Student: What is the target?

Tutor: An acylphosphatase from a Gammaproteobacteria bacterium, possibly one domain of a longer protein.

Student: Here are the starting sequences.

Target: MCRRCLVSGRVQGVFFRASTQARAQELGVSGYARNLPDGRVEVLACGAETQVAALCDWLWRGPTYAKVEQVRCEPVDVAPPDTFTTT

Antibody Fv, heavy and light chains: VH: EVQLVESGAEVKKPGASVKVSCKASGYTSTSRFIHWVRQAPGQRLEWMGWILFSYGITKYSQKFQDRVTITRDTSASTAYMELSSLRSEDTAIYYCARGSGGGGGGGSGGGEYALHYWGQGTLVTVSS VL: QSALTQPASVSGSPGQSITISCTGTSSDIGGFNYVSWFQQHPGKAPKLMLYDVSKRPSGVSSRFSGSKSGNTASLTISGLQAEDEADYYCSSETVRYPLVFGGGTKLTVL

This is the structural model for those sequences.
């Protein structure tokens, strides 16, 4: 399954994408994390339901210096990538 | 077969606090957001807040943020809502609710996160 | 923040169709597709009838349908039955809160 999440707050310039990639790799979740022009981080998370849920829950915490204000996730029908990348 | 079972009815005096529990069972895969919603007699449903069970992260409505504390005990699969400085206007039925599916955002959207399951409600009566 | 606006009551006869409206703003119903509808019989917890504007949970009759246009969501109940007599609440995600409810609509089946 795949989910697309939008993460708001102080989430750029704080290693958010790299930390998300590390957590996704621990969970066996593929997808991507990328910065949006409006200051949010977009995360695609694909994998088993339990692992995708675990990553999505972690996005509410984020790395140490992030201040996550909102996470909005929704199901998306896309082909799962093989790995988790940052862009 | 997810079930949410709440603690029993309570009678409180103004100025006291109340703590309502919500025990979840039948989980097989999980959205772990537990929401608290209240309904005063003859009034609308009011969202009070939620807790993300795994991390204990909470969000509260502005109306209640000064008086509500939502906590959980992960080993008991139980969430708690404590409302302090009770007033007669706090007389209401207090519900816990959750979605049917996996984790994700804190909103009511998406089929897996819509509020599919509700506790039976806990009547809290505040009177002198 | 402001609640979603619903009519206080609606009535219909058995077999008829009725529609209950739920009006918000661009900051909730107009901006999100996360409208839910709940049925509540007296003394009972709310029951989810529709989510994501128009989707039915398992076990909910196809007589219940939903739509949205602009800032207004609608619940339509066709083939009214006596057991449909209840209070109905809409809800939406907003930019500020994960969840806000409408004021509720009492449906009376004649």
């Amino acid at each position: 399954m795949c989910r697309r999440c939008l993460v708001s707050g102080r989430v750029q310039g704080v290693f958010f994408r790299a930390s998300t990639q590390a957590r996704a790799q621990e969970l066996g979740v593929s997808g991507y994390a990328r910065n949006l022009p409006d200051g949010r981080v977009e995360v695609l998370a694909c994998g088993a339901e339990t692992q995708v849920a675990a990553l999505c829950d972690w996005l509410w915490r984020g790395p140490t210096y992030a201040k996550v204000e909102q996470v909005r996730c929704e199901p998306v029908d896309v082909a799962p990538p093989d790995t988790f990348t940052t862009t | 077969e997810v079930q949410l079972v709440e603690s029993g009815a309570e009678v409180k005096k103004p100025g006291a606090s109340v703590k309502v529990s919500c025990k979840a069972s039948g989980y097989t895969s999980t959205s772990r957001f537990i929401h608290w919603v209240r309904q005063a007699p003859g009034q609308r449903l009011e969202w009070m807040g939620w807790i993300l069970f795994s991390y204990g992260i909470t969000k509260y409505s502005q109306k209640f943020q000064d008086r509500v504390t939502i906590t959980r005990d992960t080993s008991a699969s139980t969430a708690y809502m404590e409302l302090s400085s009770l007033r007669s206007e706090d007389t209401a039925i207090y519900y816990c609710a959750r979605g049917s599916g996996g984790g994700g955002g804190g909103g009511s959207g998406g089929g897996e996160y819509a509020l599919h399951y509700w506790g039976q409600g806990t009547l809290v009566t505040v009177s002198s | 923040q402001s609640a979603l606006t619903q009519p206080a009551s609606v009535s219909g006869s058995p077999g008829q169709s009725i529609t209950i409206s739920c009006t918000g703003t661009s900051s909730d119903i107009g901006g999100f597709n996360y409208v839910s509808w709940f049925q509540q019989h007296p003394g009972k917890a709310p029951k989810l009838m529709l989510y994501d504007v128009s989707k039915r949970p398992s076990g909910v009759s196809s007589r219940f349908s939903g739509s949205k246009s602009g800032n207004t969501a609608s619940l339509t109940i066709s083939g009214l039955q006596a057991e449909d007599e209840a209070d109905y609440y809409c809800s939406s995600e907003t930019v500020r809160y994960p969840l806000v409810f409408g004021g509720g609509t009492k449906l009376t089946v004649l």

Where is the site?

Tutor: It spans a helical patch with target D57, W58, W60 and R61, and a strand running from E69 to P75. Heavy F33, W50, L52, I57 and K59 surround target W60, while heavy R32 forms a salt bridge with D57. Light F32 and E93 meet target R72, and light Y34 hydrogen-bonds to E74. Numbering is sequential along each chain, not an antibody scheme. All structures and binding effects here are evaluated in silico, not measured.

Student: In the first round, does heavy L52K with G101A and G102A retain, exceed or fall short of the starting binding?

Tutor: It is predicted to fall far short, with no reliable pose. Heavy L52, in CDR-H2, rests against target D57 and W60, while the two CDR-H3 glycines make little or no contact. Lysine may put a charge where a nonpolar group fits, and alanines may restrict the loop, but these effects cannot be separated.

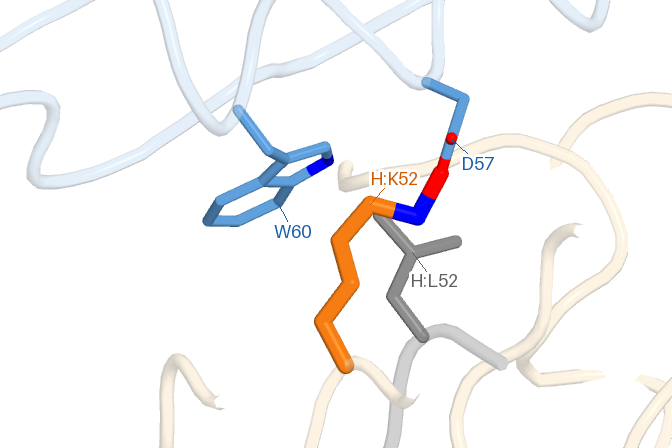
Heavy L52K beside target D57 and W60, with the old side chain gray, the new one orange and target residues blue. The close-ups each come from a single predicted structure, whose polar contacts are dashed; the text follows the consensus of the predictions, so the two can differ.

Student: Is light V95N bad news for binding?

Tutor: No, it is predicted to be good news, and this becomes the current lead. Neither valine nor asparagine at this CDR-L3 position holds a steady contact with the target. The pose shifts, so the effect may be indirect, but the contacts do not explain it.

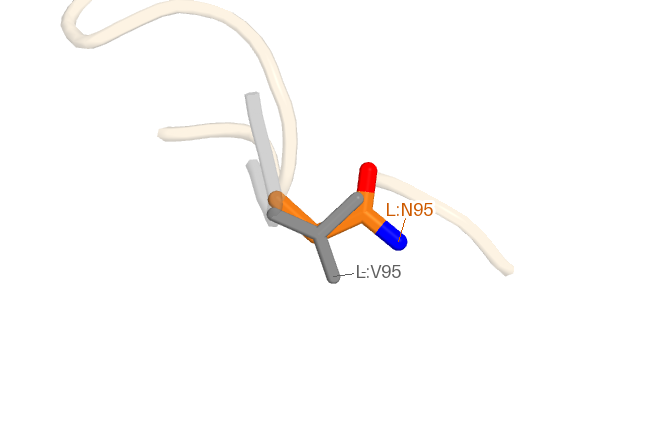
Light V95N, with no target residue near enough to draw.

Student: Is binding lower or higher after heavy L52I and S54E with light K55I?

Tutor: Much lower in the prediction, and no dependable pose emerges. Isoleucine is as nonpolar as leucine but branches nearer the backbone, which may spoil the fit against target D57 and W60. Heavy S54 only grazes D57, and glutamate there could be repelled by it. Light K55 has no stable contact to lose. No single substitution can be blamed.

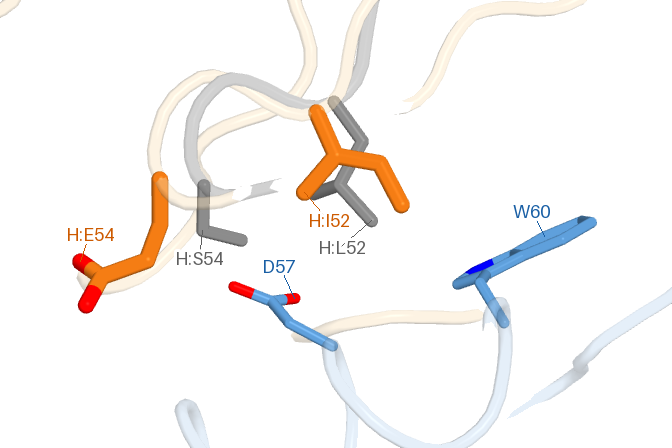
Heavy L52I and S54E beside target D57 and W60.

Student: Is the interaction likely to be reinforced by heavy L52N and E112R with light N95D?

Tutor: No, it is likely to be badly undermined, and the complex cannot be placed with confidence. Heavy E112 starts out paired with target R3, but in the current lead neither it nor light N95 keeps a steady contact. That makes the leucine against D57 and W60 the natural suspect, though the charge changes could contribute.

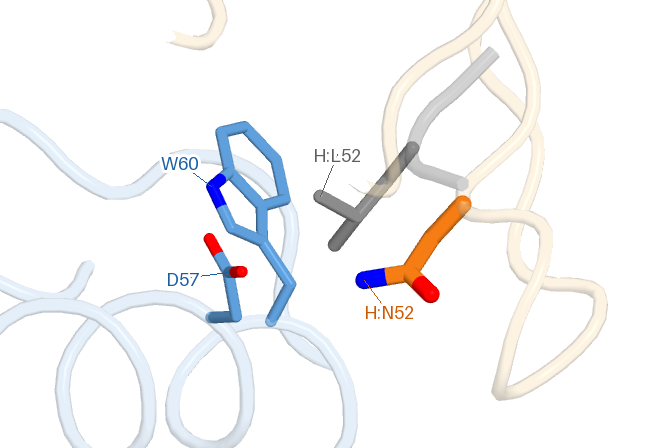
Heavy L52N beside target D57 and W60.

Student: How does heavy I57V compare with the current lead?

Tutor: It is predicted to retain about the same binding and is not kept. The isoleucine, in CDR-H2, touches target W60 and R61, whereas the shorter valine reaches only W60. Elsewhere, light T94 gains a backbone hydrogen bond to target R72. The contact with R61 seems dispensable here.

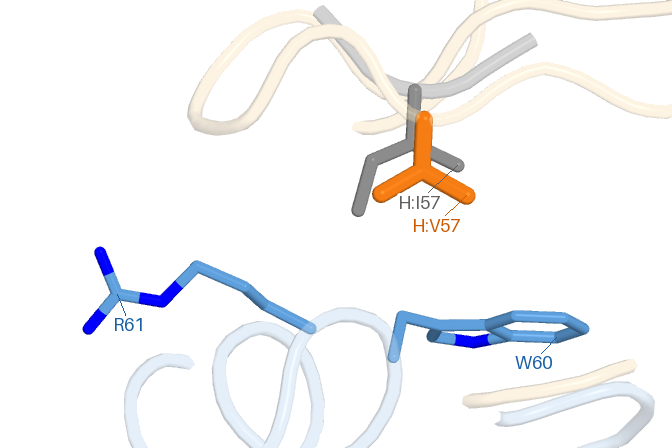
Heavy I57V beside target W60 and R61.

Student: Are heavy G103H, S108L and E112G bad news?

Tutor: No, they are good news for predicted binding, and all three enter the current lead. Within CDR-H3, S108 merely brushes target V71 and C73, while leucine lies against Q70 and R72, whose long side chains offer some nonpolar surface. Histidine at 103 just reaches target E49, where glycine had no steady contact, and position 112 has none before or after. The leucine is a plausible contributor, but it is not tested alone.

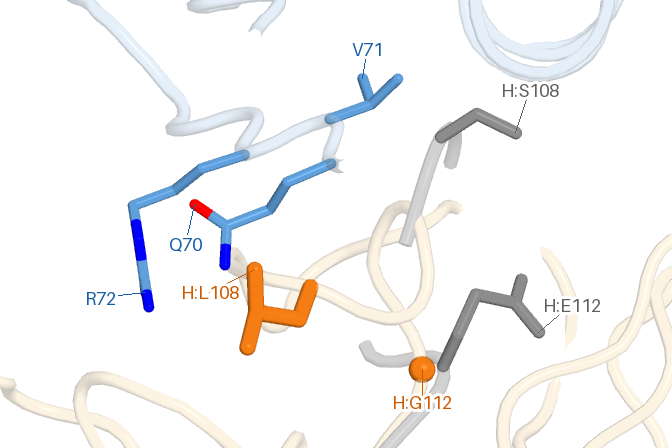
Heavy S108L and E112G with target Q70, V71 and R72, the old binder overlaid on the new pose.

Student: Is binding lower or higher with heavy I57V and H116E plus light L99I?

Tutor: Neither. The prediction is essentially the same, so the current lead stays. Valine again keeps target W60 and gives up R61, while heavy L108 picks up contact with W60. Heavy 116 and light 99 make no lasting target contact in either form.

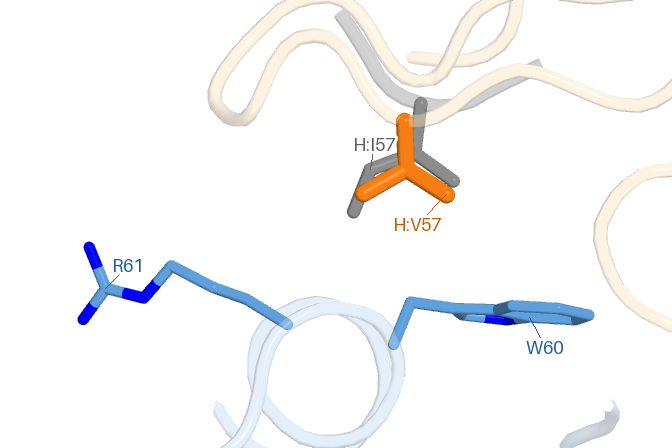
Heavy I57V alongside target W60 and R61.

Student: Are heavy I57V, S100R and Y113E likely to reinforce the interaction?

Tutor: No, they likely leave it as it is, and they are set aside. Valine still meets target W60, and neither CDR-H3 position engages the target before or after, so the new charges find no partner there. A backbone hydrogen bond from heavy G105 to target R3 disappears without evident net cost.

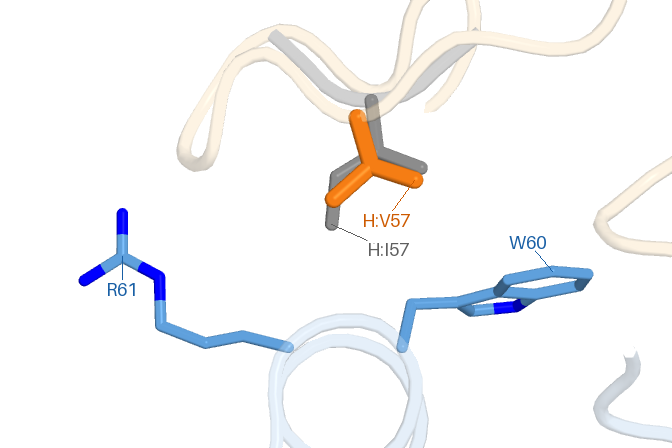
Heavy I57V with target W60 and R61.

Student: Does heavy K59T retain, exceed or fall short of the current lead's binding?

Tutor: It retains it, by prediction, and is not adopted. Although K59 touches target W60 and E69 in the starting design, it has no steady contact in this lead, and neither does threonine. Heavy F33 and L108 settle against W60 and heavy G110 gains a backbone hydrogen bond to R3, yet more contacts bring no clear benefit.

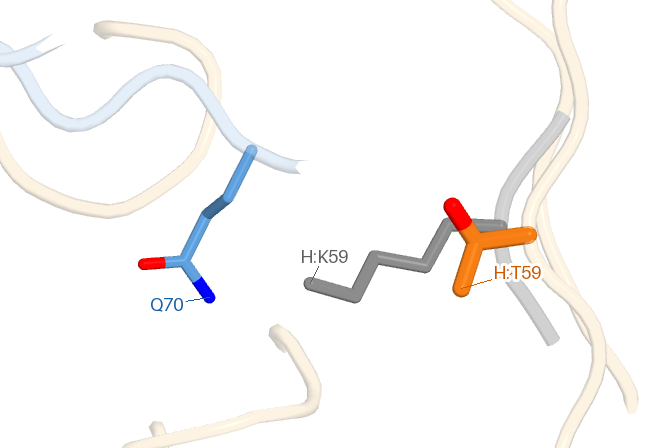
Heavy K59T near target Q70.

Student: Is heavy L52N on its own bad news?

Tutor: Yes, very bad news in the prediction, with no trustworthy pose. This isolates the position: replacing the leucine against target D57 and W60 with a polar side chain of similar size is enough. I infer that nonpolar packing matters here. The isoleucine variant hints that shape matters too, although it carries other substitutions.

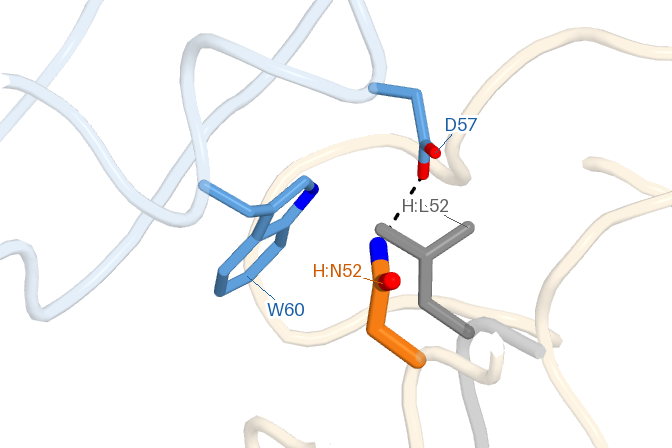
Heavy L52N with target D57 and W60.

Student: Is binding lower or higher after heavy F33Y and L108Q with light T94V?

Tutor: It is predicted to be far lower, again without a convincing pose. Tyrosine adds a hydroxyl where heavy F33 skims target D57 and W60, and glutamine makes the side chain against Q70 and R72 polar. Light T94 has a backbone hydrogen bond to R72, which valine could in principle keep unless the loop moves. Any of the three could be responsible.

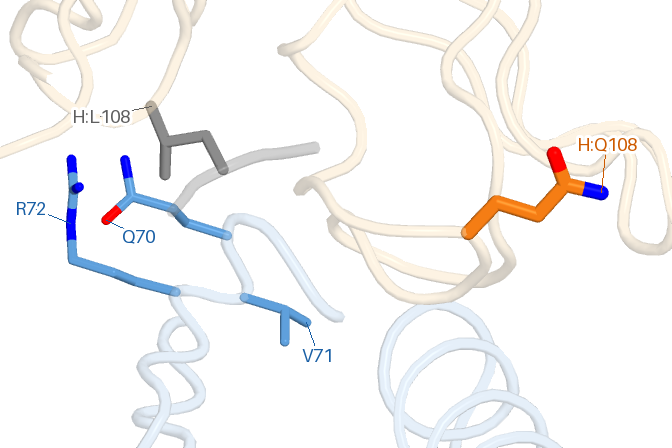
Heavy L108Q with target Q70, V71 and R72, the variant overlaid on the earlier design's pose.

Student: Are heavy Y55W, H103T and L108S likely to reinforce the interaction?

Tutor: No, they likely undermine it. Tryptophan covers the same target residues as tyrosine, D57, W58 and R61. Threonine at 103 trades a faint contact with E49 for packing on A53, and heavy S54 gains a hydrogen bond to D57. But serine at 108 only grazes W60, V71 and R72, and backbone hydrogen bonds from heavy G105 to target R3 and heavy G107 to target C73 vanish. A looser hold by CDR-H3 is a reasonable, unproven explanation.

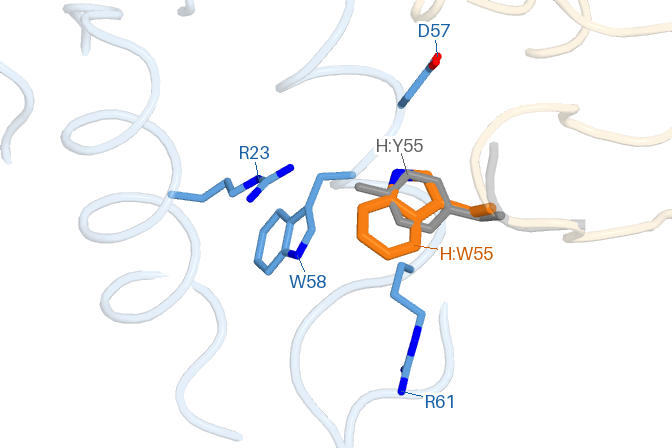
Heavy Y55W among target R23, D57, W58 and R61.

Student: How does the round with heavy S54T and I57V plus light L99I compare with the current lead?

Tutor: It is predicted to exceed it, and all three are carried forward. Threonine loses serine's slight contact with target D57, valine keeps W60 without R61, and light 99 still has no steady contact. The other two substitutions appear in earlier neutral rounds, which points toward S54T or the combination, but the contacts offer no explanation.

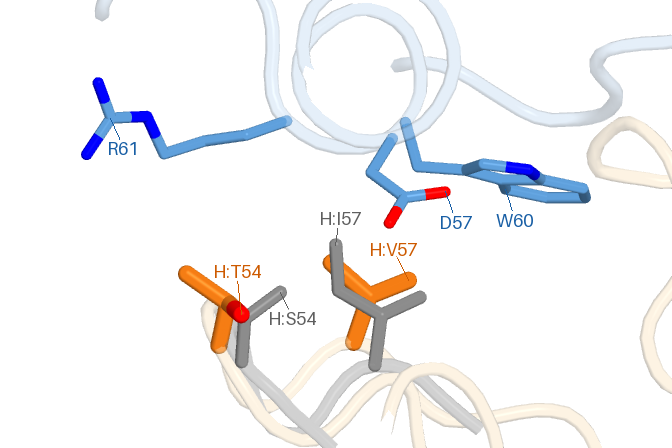
Heavy I57V and S54T near target D57, W60 and R61.

Student: Are heavy V57L, L108M and G109D bad news?

Tutor: Yes, predicted binding drops sharply. Leucine at 57 reaches target R61 as well as W60, but heavy K59, which rests on W60 in this lead, loses that contact. Methionine keeps Q70 but not R72. Aspartate replaces a noncontacting glycine and brings a charge to the edge of nonpolar W60 and V71. Each could cost something, and their shares are unknown.

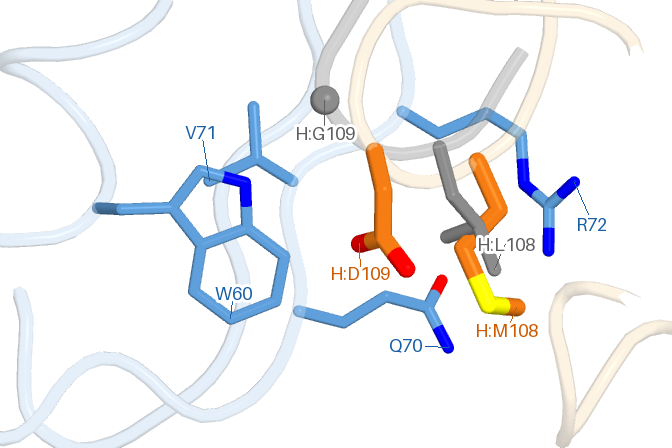
Heavy L108M and G109D near target W60, Q70, V71 and R72.

Student: Is binding lower or higher after heavy H116E alone?

Tutor: Neither, as modelled, so the current lead stands. This CDR-H3 position has no steady target contact as histidine or glutamate. A new backbone hydrogen bond from heavy G104 to target R3 makes no appreciable difference.

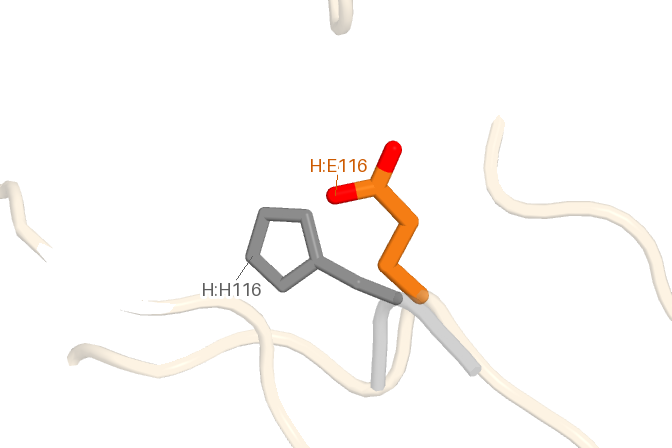
Heavy H116E, with no target residue within drawing range.

Student: Which design is best overall?

Tutor: The one with heavy S54T, I57V, G103H, S108L and E112G, plus light V95N and L99I. It has a confidently modelled interface and is predicted to bind far better than the start.

Its sequence is: VH: EVQLVESGAEVKKPGASVKVSCKASGYTSTSRFIHWVRQAPGQRLEWMGWILFTYGVTKYSQKFQDRVTITRDTSASTAYMELSSLRSEDTAIYYCARGSGGHGGGGLGGGGYALHYWGQGTLVTVSS VL: QSALTQPASVSGSPGQSITISCTGTSSDIGGFNYVSWFQQHPGKAPKLMLYDVSKRPSGVSSRFSGSKSGNTASLTISGLQAEDEADYYCSSETNRYPIVFGGGTKLTVL

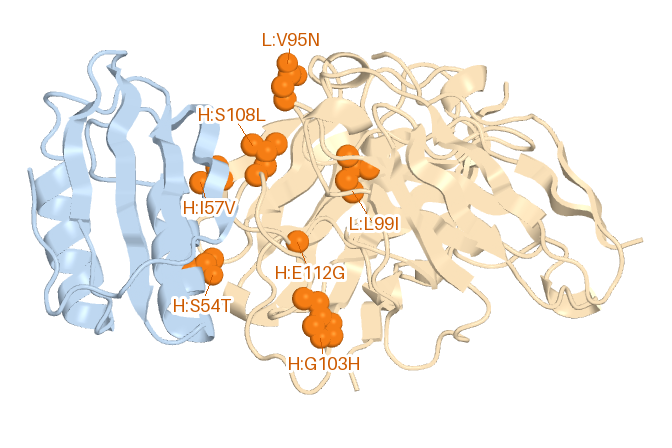
The final complex, with the target pale blue, the binder pale orange and side chains that differ from the start as orange spheres.

Student: So what does this target want from a binder?

Tutor: The predictions favor a snug, largely nonpolar cover for target W60, supplied by heavy W50, L52, V57 and the chain of K59. Leucine at 52 has the clearest support, while 57 accepts valine or isoleucine. Beside them, aromatic heavy Y55 lies across D57, W58 and R61, and positive heavy R32 pairs with D57.

On the strand, they favor leucine at heavy 108 against Q70 and R72. Target R72 also meets aromatic light F32, negative light E93 and backbone hydrogen bonds involving light T94 and N95, while light Y34 hydrogen-bonds to E74. Several of these contacts are never varied, so their importance is inferred from structure alone.

The predictions argue against polar replacements at heavy 52. More tentatively, since the evidence comes from combined substitutions, they discourage replacing L108 or placing acids at heavy 54 or 109. Extra contacts alone do not reliably improve predicted binding.